Q: What surface of the target does this antibody cover?

A: The target is a DUF4232 domain-containing protein from Mycobacteriales. The antibody Fv covers a loop near its N-terminus that carries a proline and two methionines, along with neighboring loops and strands that mix nonpolar and charged side chains. All structures and changes in binding discussed here are computed predictions, not measurements.

Q: Here is the target: MDITAHTLSPGMMHRAVELSFALAADTPPCAIGGYPGVDTGEGGPVLHARRTPRGYMGGLPRDDDTPPVVTVLPGRPARAVVEGSAMGPAGEDCPLYTSLAVTAPDSTDTRTVHTTIDTCALEVHPVTS

And here is the starting antibody: VH: EVQLVQSGAEVKKPGASVKVSCKASGYTFIYSEMHWVRQAPGQGLEWIGGIDPHFGYTVYRRKFQGRVTMTADTSTSTVYMELSSLRSEDTAVYYCARRELEVSFDVWGQGTLVTVSS VL: DVQVTQSPSSLSASVGDRVTITCRSSQSLEYNGKFNFLSWYLHKPGKAPQLLIYEASNRASGVPDRFSGSGSGTDFTLTISSLQPEDFATYYCMQSLGFKGTFGQGTKVEIK

A model of the two together, with the target as the first chain:
Amino acid sequence: MDITAHTLSPGMMHRAVELSFALAADTPPCAIGGYPGVDTGEGGPVLHARRTPRGYMGGLPRDDDTPPVVTVLPGRPARAVVEGSAMGPAGEDCPLYTSLAVTAPDSTDTRTVHTTIDTCALEVHPVTS
Amino acid sequence: EVQLVQSGAEVKKPGASVKVSCKASGYTFIYSEMHWVRQAPGQGLEWIGGIDPHFGYTVYRRKFQGRVTMTADTSTSTVYMELSSLRSEDTAVYYCARRELEVSFDVWGQGTLVTVSS
Amino acid sequence: DVQVTQSPSSLSASVGDRVTITCRSSQSLEYNGKFNFLSWYLHKPGKAPQLLIYEASNRASGVPDRFSGSGSGTDFTLTISSLQPEDFATYYCMQSLGFKGTFGQGTKVEIK
């Protein structure tokens, strides 16, 4: 399972990153479902992403909190959104993190994913197709 | 459809306060920023501040700091802007505007005229 | 405080003309080397402002192809390739870096 990330378009007060969970070369299709584990890496205090069904950017449809099971196929990764506030509760700037520690759902294998996010609070949504 | 509906026009005396409401419908209220912009007669658009209803955090333009308060009522999907210590130069049309994620202020309220006169 | 300055403050044009409006920021508006915190709005008296361009160059939904945005960092341009009767309005750029917004002073486009 190859894990990558890209920055989603920022709001004035919000930041988001989309994770991609793709099959490694020569790996058979697999199914994943539920929430990835996400912690911040270098840049500030460690933040542990709170599991939320949906948020500012992405997540499950309204009125359906059941995480789907996603079949990961060649060229068809699973995706999950990680998001947070760019501003602290007193209006202060948040640390700029330069990596995330990501664990796929139902896995114990934690990967370092190089991306940036400036946030004081972190949420993660379930994987979807 | 997404709509923002504001409260009606207000006439106030200098030194009073005004509270303008903005009721949202057609989207998930707590997952979009709500901002306030005004236009005084003969002037351009001026950003006042914004609120994140999800976290409850606010940010205000410096010149309004201490005179403006923005609040959100998630049970009614309504944002309020209260401006105190009114002066004649606060006479303006006040707009609420939603900031959608990737898209800037994509939906605007109809505007609320606030007139400050002695 | 980030300041933005539009040029020109007003212009006269005819239907079919190409119109160019510039917006200059006192600081770079780039985020993550990829996004620019700059948008463009159209405003007519008695109506709410209308979003035209977001993130410097992306047209908002329903905005005609004659509107285009370009630029990055500190210098941005709105272009109307062939002015239509409904395009006579005041145009504003807005920066939103650092959680706070600033509108330019506006550019009034008038019929010649």

I number each chain sequentially, with HC for the antibody's heavy chain and LC for its light chain. Each step is compared with the parent, the best design so far. Is LC Y31→E worth synthesizing if my goal is tighter binding?

A: No, it is predicted to bind worse, so the parent stays. The tyrosine, in CDR-L1, rests against target P10 and R15 and hydrogen-bonds to target D118. Glutamate forms a salt bridge with R15 but puts a negative charge beside D118. That repulsion and the missing ring probably outweigh the new bridge. LC N32 also loses its hydrogen bond to target T7.

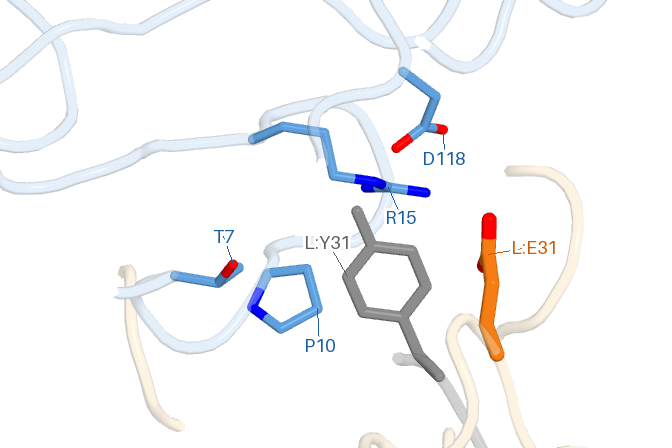
LC Y31→E, with the old side chain in gray, the new one in orange, and target T7, P10, R15 and D118 in blue. Throughout, dashed lines are the polar contacts of just the one model drawn; some don't hold up in repeat predictions, and the text doesn't count them.

Q: Is binding enhanced by HC D52→Q/LC Y31→A/LC F99→Y?

A: No, predicted binding is greatly diminished, and the variant is dropped. In the parent, HC D52 hydrogen-bonds to target H14, LC Y31 to target D118, and LC F99 lies against target A86 and M87. The variant cannot be placed reliably on the target, so its contacts are unknown and no single substitution can be blamed.

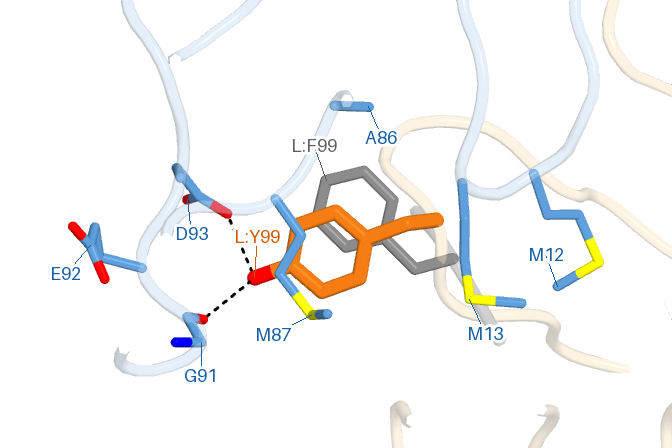
LC F99→Y beside target M12, M13, A86 and M87.

Q: Does LC S96→F hold on to the target more tightly?

A: Seemingly not; its modelled grip loosens, and serine stays. Both side chains at this CDR-L3 position touch target M12. With phenylalanine, however, HC R99 loses contact with M12, HC Y57 leaves target S85, and HC H54 loses its hydrogen bond to target E123. The rigid ring may shift the wider interface.

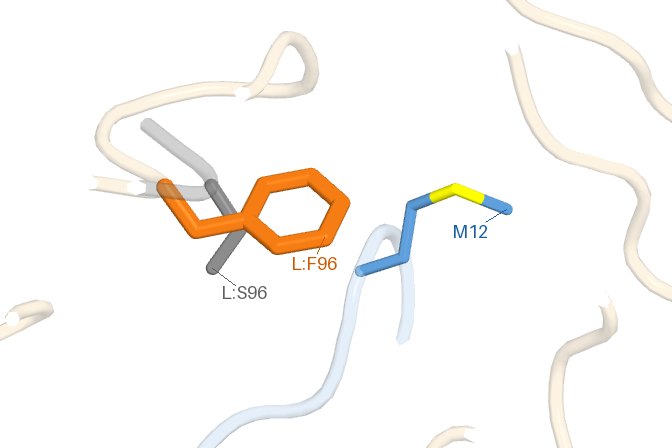
LC S96→F beside target M12.

Q: Does HC H35→Y/HC F105→L/LC E55→H sacrifice binding strength?

A: No, predicted strength is about preserved, though the parent remains. Tyrosine at HC 35 still meets target M12, and histidine at LC 55 still hydrogen-bonds to target S9. HC L105 and HC W47 lack the parent's contacts with M12, while HC E33 and HC L101 gain interactions with target H14. The gains and losses may cancel.

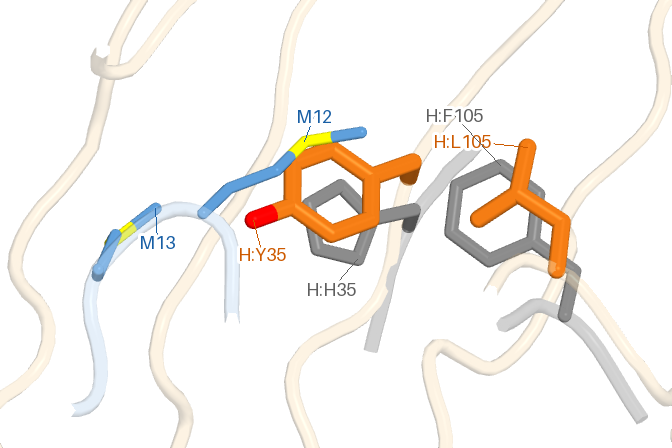
HC H35→Y/HC F105→L beside target M12 and M13.

Q: For tighter binding, is HC Y27→I/HC G50→W/LC F99→V worth making?

A: No, it is expected to bind far worse, and is set aside. HC 27 has no stable contact with the target either way. Tryptophan at HC 50 presses against target M13, which glycine only grazes, and LC V99 meets M13 instead of target A86 and M87. HC E33 loses its packing against M13, and HC H54 its bond to target E123. Crowding around M13 is plausible, but the substitutions are not tested separately.

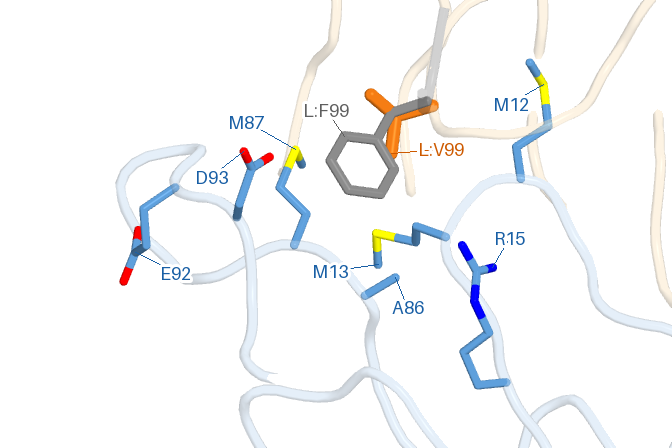
LC F99→V beside target M12, M13, A86 and M87.

Q: Does HC L101→G enhance binding?

A: Yes, binding is predicted to be enhanced, and this becomes the parent. The leucine, in CDR-H3, only brushes target G11, Y56 and M57, and glycine stays in faint contact with G11 and M57. The contacts do not explain the gain. Glycine may let the loop settle more comfortably.

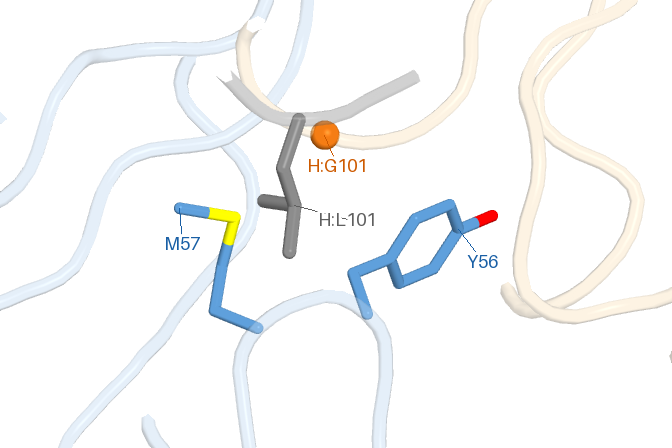
HC L101→G beside target Y56 and M57.

Q: Does HC F55→Y grip the target more tightly?

A: Seemingly not; the computed grip stays similar, and the parent is unchanged. This CDR-H2 phenylalanine sits against target S85 and A121. Tyrosine gives up those contacts and hydrogen-bonds to target E123, apparently an even trade.

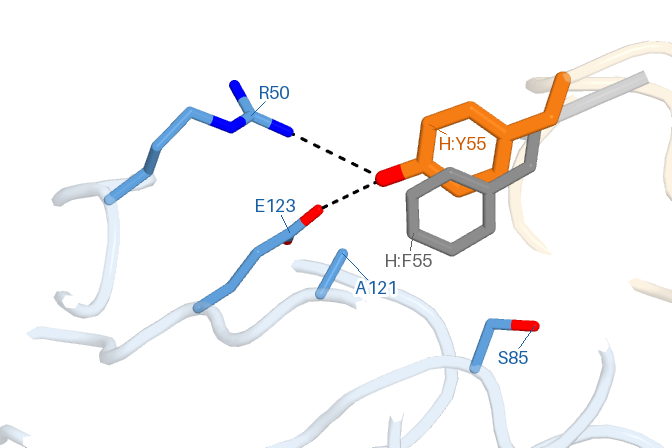
HC F55→Y beside target R50, S85, A121 and E123.

Q: Does LC Y31→K sacrifice strength?

A: Yes, a great deal of predicted strength is lost, so tyrosine stays. Lysine mirrors the glutamate: it forms a salt bridge with target D118 but sits near the positive target R15. The ring's contact with target P10 goes, as do the hydrogen bonds from LC N32 to target T7 and T116. With opposite charges so close together on the target, either charge on the antibody seems to meet repulsion, whereas neutral tyrosine can engage both residues.

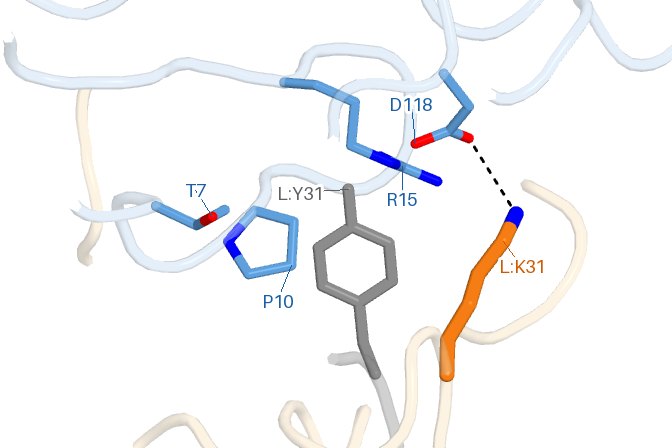
LC Y31→K beside target T7, P10, R15 and D118.

Q: Is HC Y31→Q/HC H35→W/LC Y31→T worth synthesizing for tighter binding?

A: No, its predicted binding is far worse, and none of it is kept. HC Y31 lies along target R54, G55 and Y56; glutamine keeps the Y56 contact and bonds to the backbone of G55. HC W35 reaches target M13 as well as M12, while LC T31 makes no lasting contact. HC I30 and HC D52 also lose hydrogen bonds to target Y56. Losing the LC tyrosine probably contributes, given the single substitutions there, but its share is unknown.

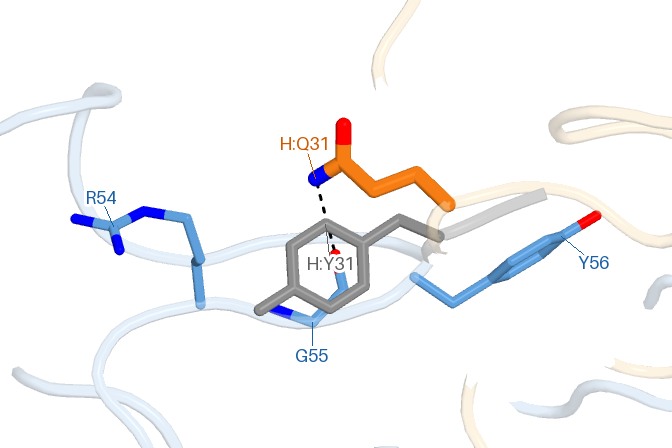
HC Y31→Q beside target R54, G55 and Y56.

Q: Is binding enhanced by LC F37→S?

A: Yes, it is enhanced in the prediction, and the serine joins HC G101 in the parent. Phenylalanine leans on target P10, which serine scarcely reaches. Elsewhere, the HC T58 backbone gains a hydrogen bond with target P89, and target Y56 exchanges HC I30 and HC D52 for HC E33 and the backbone of HC G101. Removing the ring may let the antibody seat itself differently.

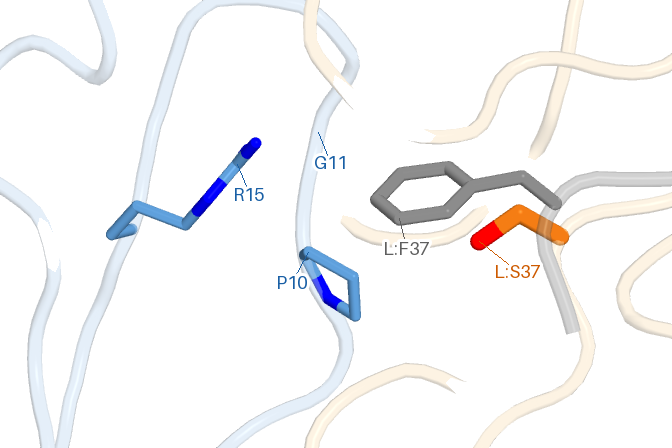
LC F37→S beside target P10, G11 and R15.

Q: Does HC F55→Y/HC R99→V/HC V103→A hold on more tightly?

A: Seemingly yes; the modelled grip tightens, and all three pass into the parent. HC Y55 bonds to target E123, this time keeping contact with target S85 and A121 and adding H14. HC V99 retains target M12 but gives up the arginine's contact with target G11 and its bond to the P10 backbone. HC A103 takes up similar duties, lying against G11 and M12 and bonding backbone to backbone with P10, where the former valine makes no stable contact.

There are losses too, including the bond from HC E33 to target H14. Since HC F55→Y alone changes little in an earlier parent, the CDR-H3 pair may matter, but the gain belongs to the combination.

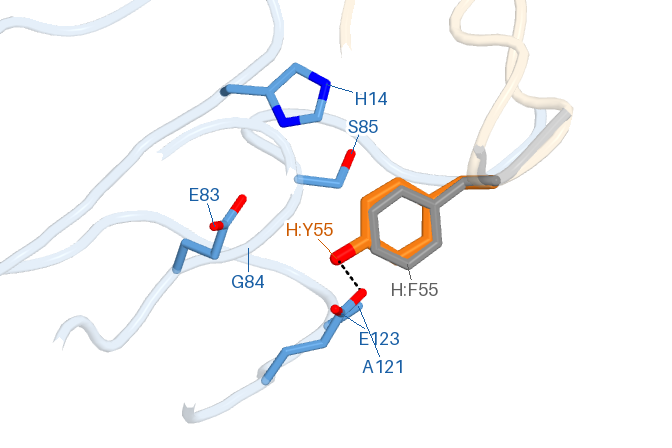
HC F55→Y beside target H14, S85, A121 and E123.

Q: Does HC I51→W/LC Y31→W/LC K100→R sacrifice binding strength?

A: Yes, computed strength falls, so the parent stands. HC 51 and LC 100 only skim the target before and after. LC W31 keeps the contacts with target P10 and R15 but loses those with T7 and D118, including the hydrogen bond. The backbone bonds from HC T58 to target P89 and G91 also disappear. An aromatic ring alone may not suffice at LC 31, though the accompanying substitutions leave that uncertain.

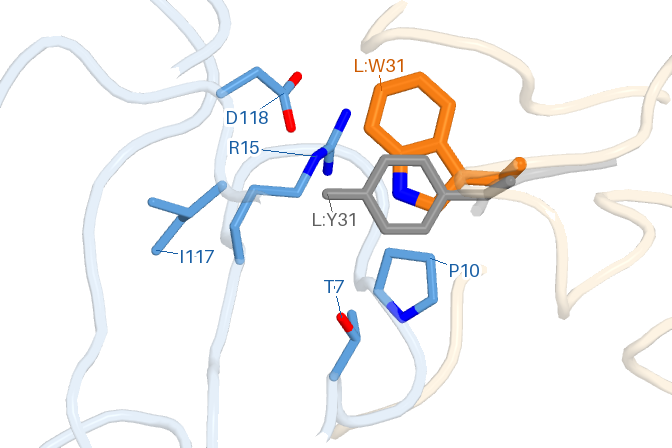
LC Y31→W beside target T7, P10, R15 and D118.

Q: Is LC K34→Q worth making if I want tighter binding?

A: Probably not; predicted binding looks unchanged, and lysine stays. This CDR-L1 lysine hydrogen-bonds to the backbone of target T7, while glutamine hardly reaches that residue. The bond apparently contributes little.

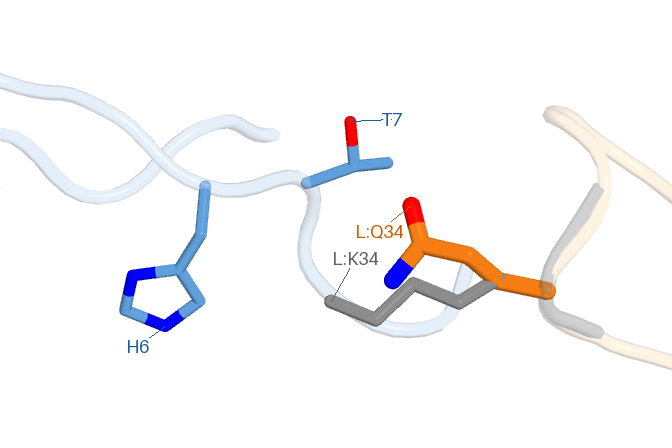
LC K34→Q beside target H6 and T7.

Q: Is binding enhanced by LC K34→E?

A: No, it is predicted to be essentially unaltered, and the parent is retained. Glutamate likewise loses the bond and only grazes target T7. Tolerance of a reversed charge suggests that this position is peripheral to the interface.

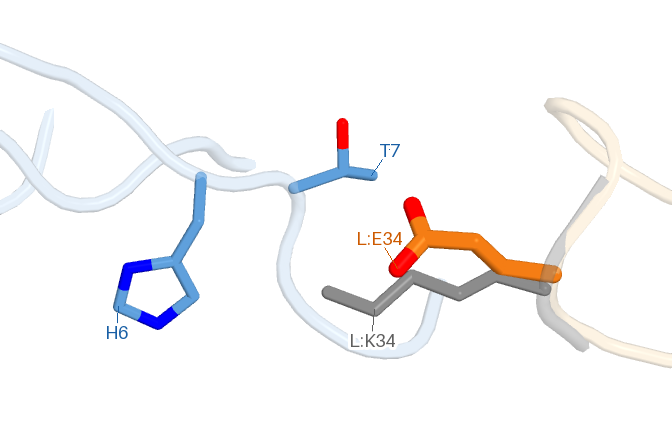
LC K34→E beside target H6 and T7.

Q: Does LC S96→M hold the target more tightly?

A: Seemingly not; its modelled grip stays similar, so serine remains. Methionine touches target M12 as serine does, while HC A103 loses contact with M12 and HC D52 no longer lies against target H14. A flexible side chain may fit here more easily than the phenylalanine ring, without adding anything overall.

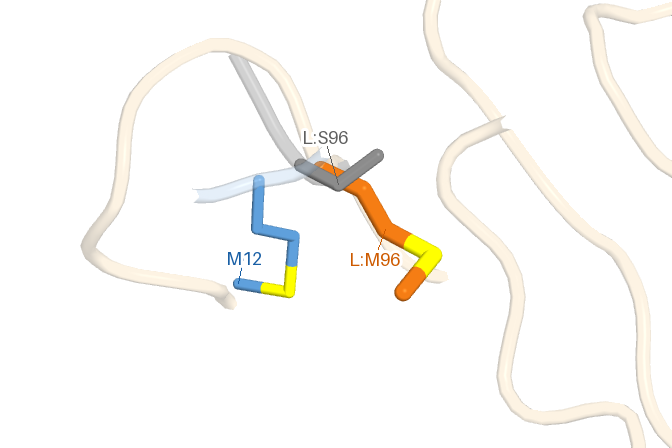
LC S96→M beside target M12.

Q: Which design comes out best overall?

A: The one carrying HC F55→Y/HC R99→V/HC L101→G/HC V103→A/LC F37→S. It is predicted to bind far better than the start, and its interface is modelled with confidence.

Its sequence is: VH: EVQLVQSGAEVKKPGASVKVSCKASGYTFIYSEMHWVRQAPGQGLEWIGGIDPHYGYTVYRRKFQGRVTMTADTSTSTVYMELSSLRSEDTAVYYCARVEGEASFDVWGQGTLVTVSS VL: DVQVTQSPSSLSASVGDRVTITCRSSQSLEYNGKFNSLSWYLHKPGKAPQLLIYEASNRASGVPDRFSGSGSGTDFTLTISSLQPEDFATYYCMQSLGFKGTFGQGTKVEIK

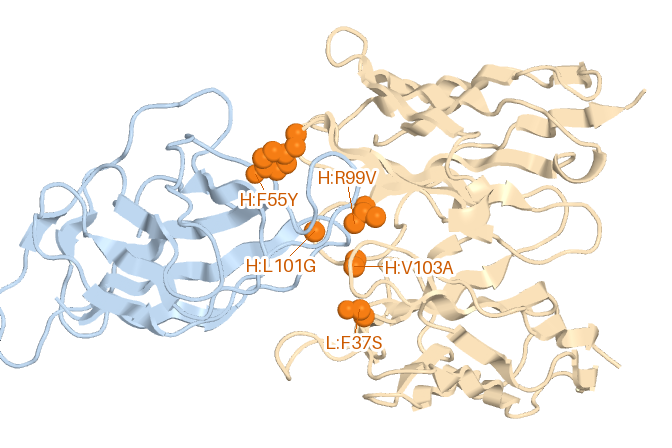
The whole final complex, with the target in pale blue, the antibody in pale orange, and side chains that differ from the start as orange spheres.

Q: What does this target want from a binder?

A: The predictions favor a close, uncrowded fit around the target loop from P10 to M13. Target M12 is surrounded by HC H35, V99, A103 and F105 and LC S96, while HC E33, HC A103 and LC F99 hydrogen-bond to the loop's backbone. Smaller side chains are favored nearby: glycine at HC 101, serine at LC 37, and valine at HC 99 with alanine at HC 103, that pair tested only alongside HC Y55.

Around this center, the favored design uses aromatic rings and hydrogen bonds. The clearest preference is for tyrosine at LC 31, spanning target P10, R15 and D118. HC H54 and Y55 bond to target E123, HC D52 to target H14, and LC N32 to target T7 and T116. HC Y57 and LC F99 cover target M87, and HC Y31 lies along target R54 and G55, though most of these positions are never varied alone.

The predictions argue against either charge at LC 31 and against phenylalanine at LC 96. Less certainly, since the evidence comes from combinations, they disfavor tryptophan at HC 35 or HC 50 and replacing LC F99. LC 34 accepts glutamine or glutamate with little predicted effect.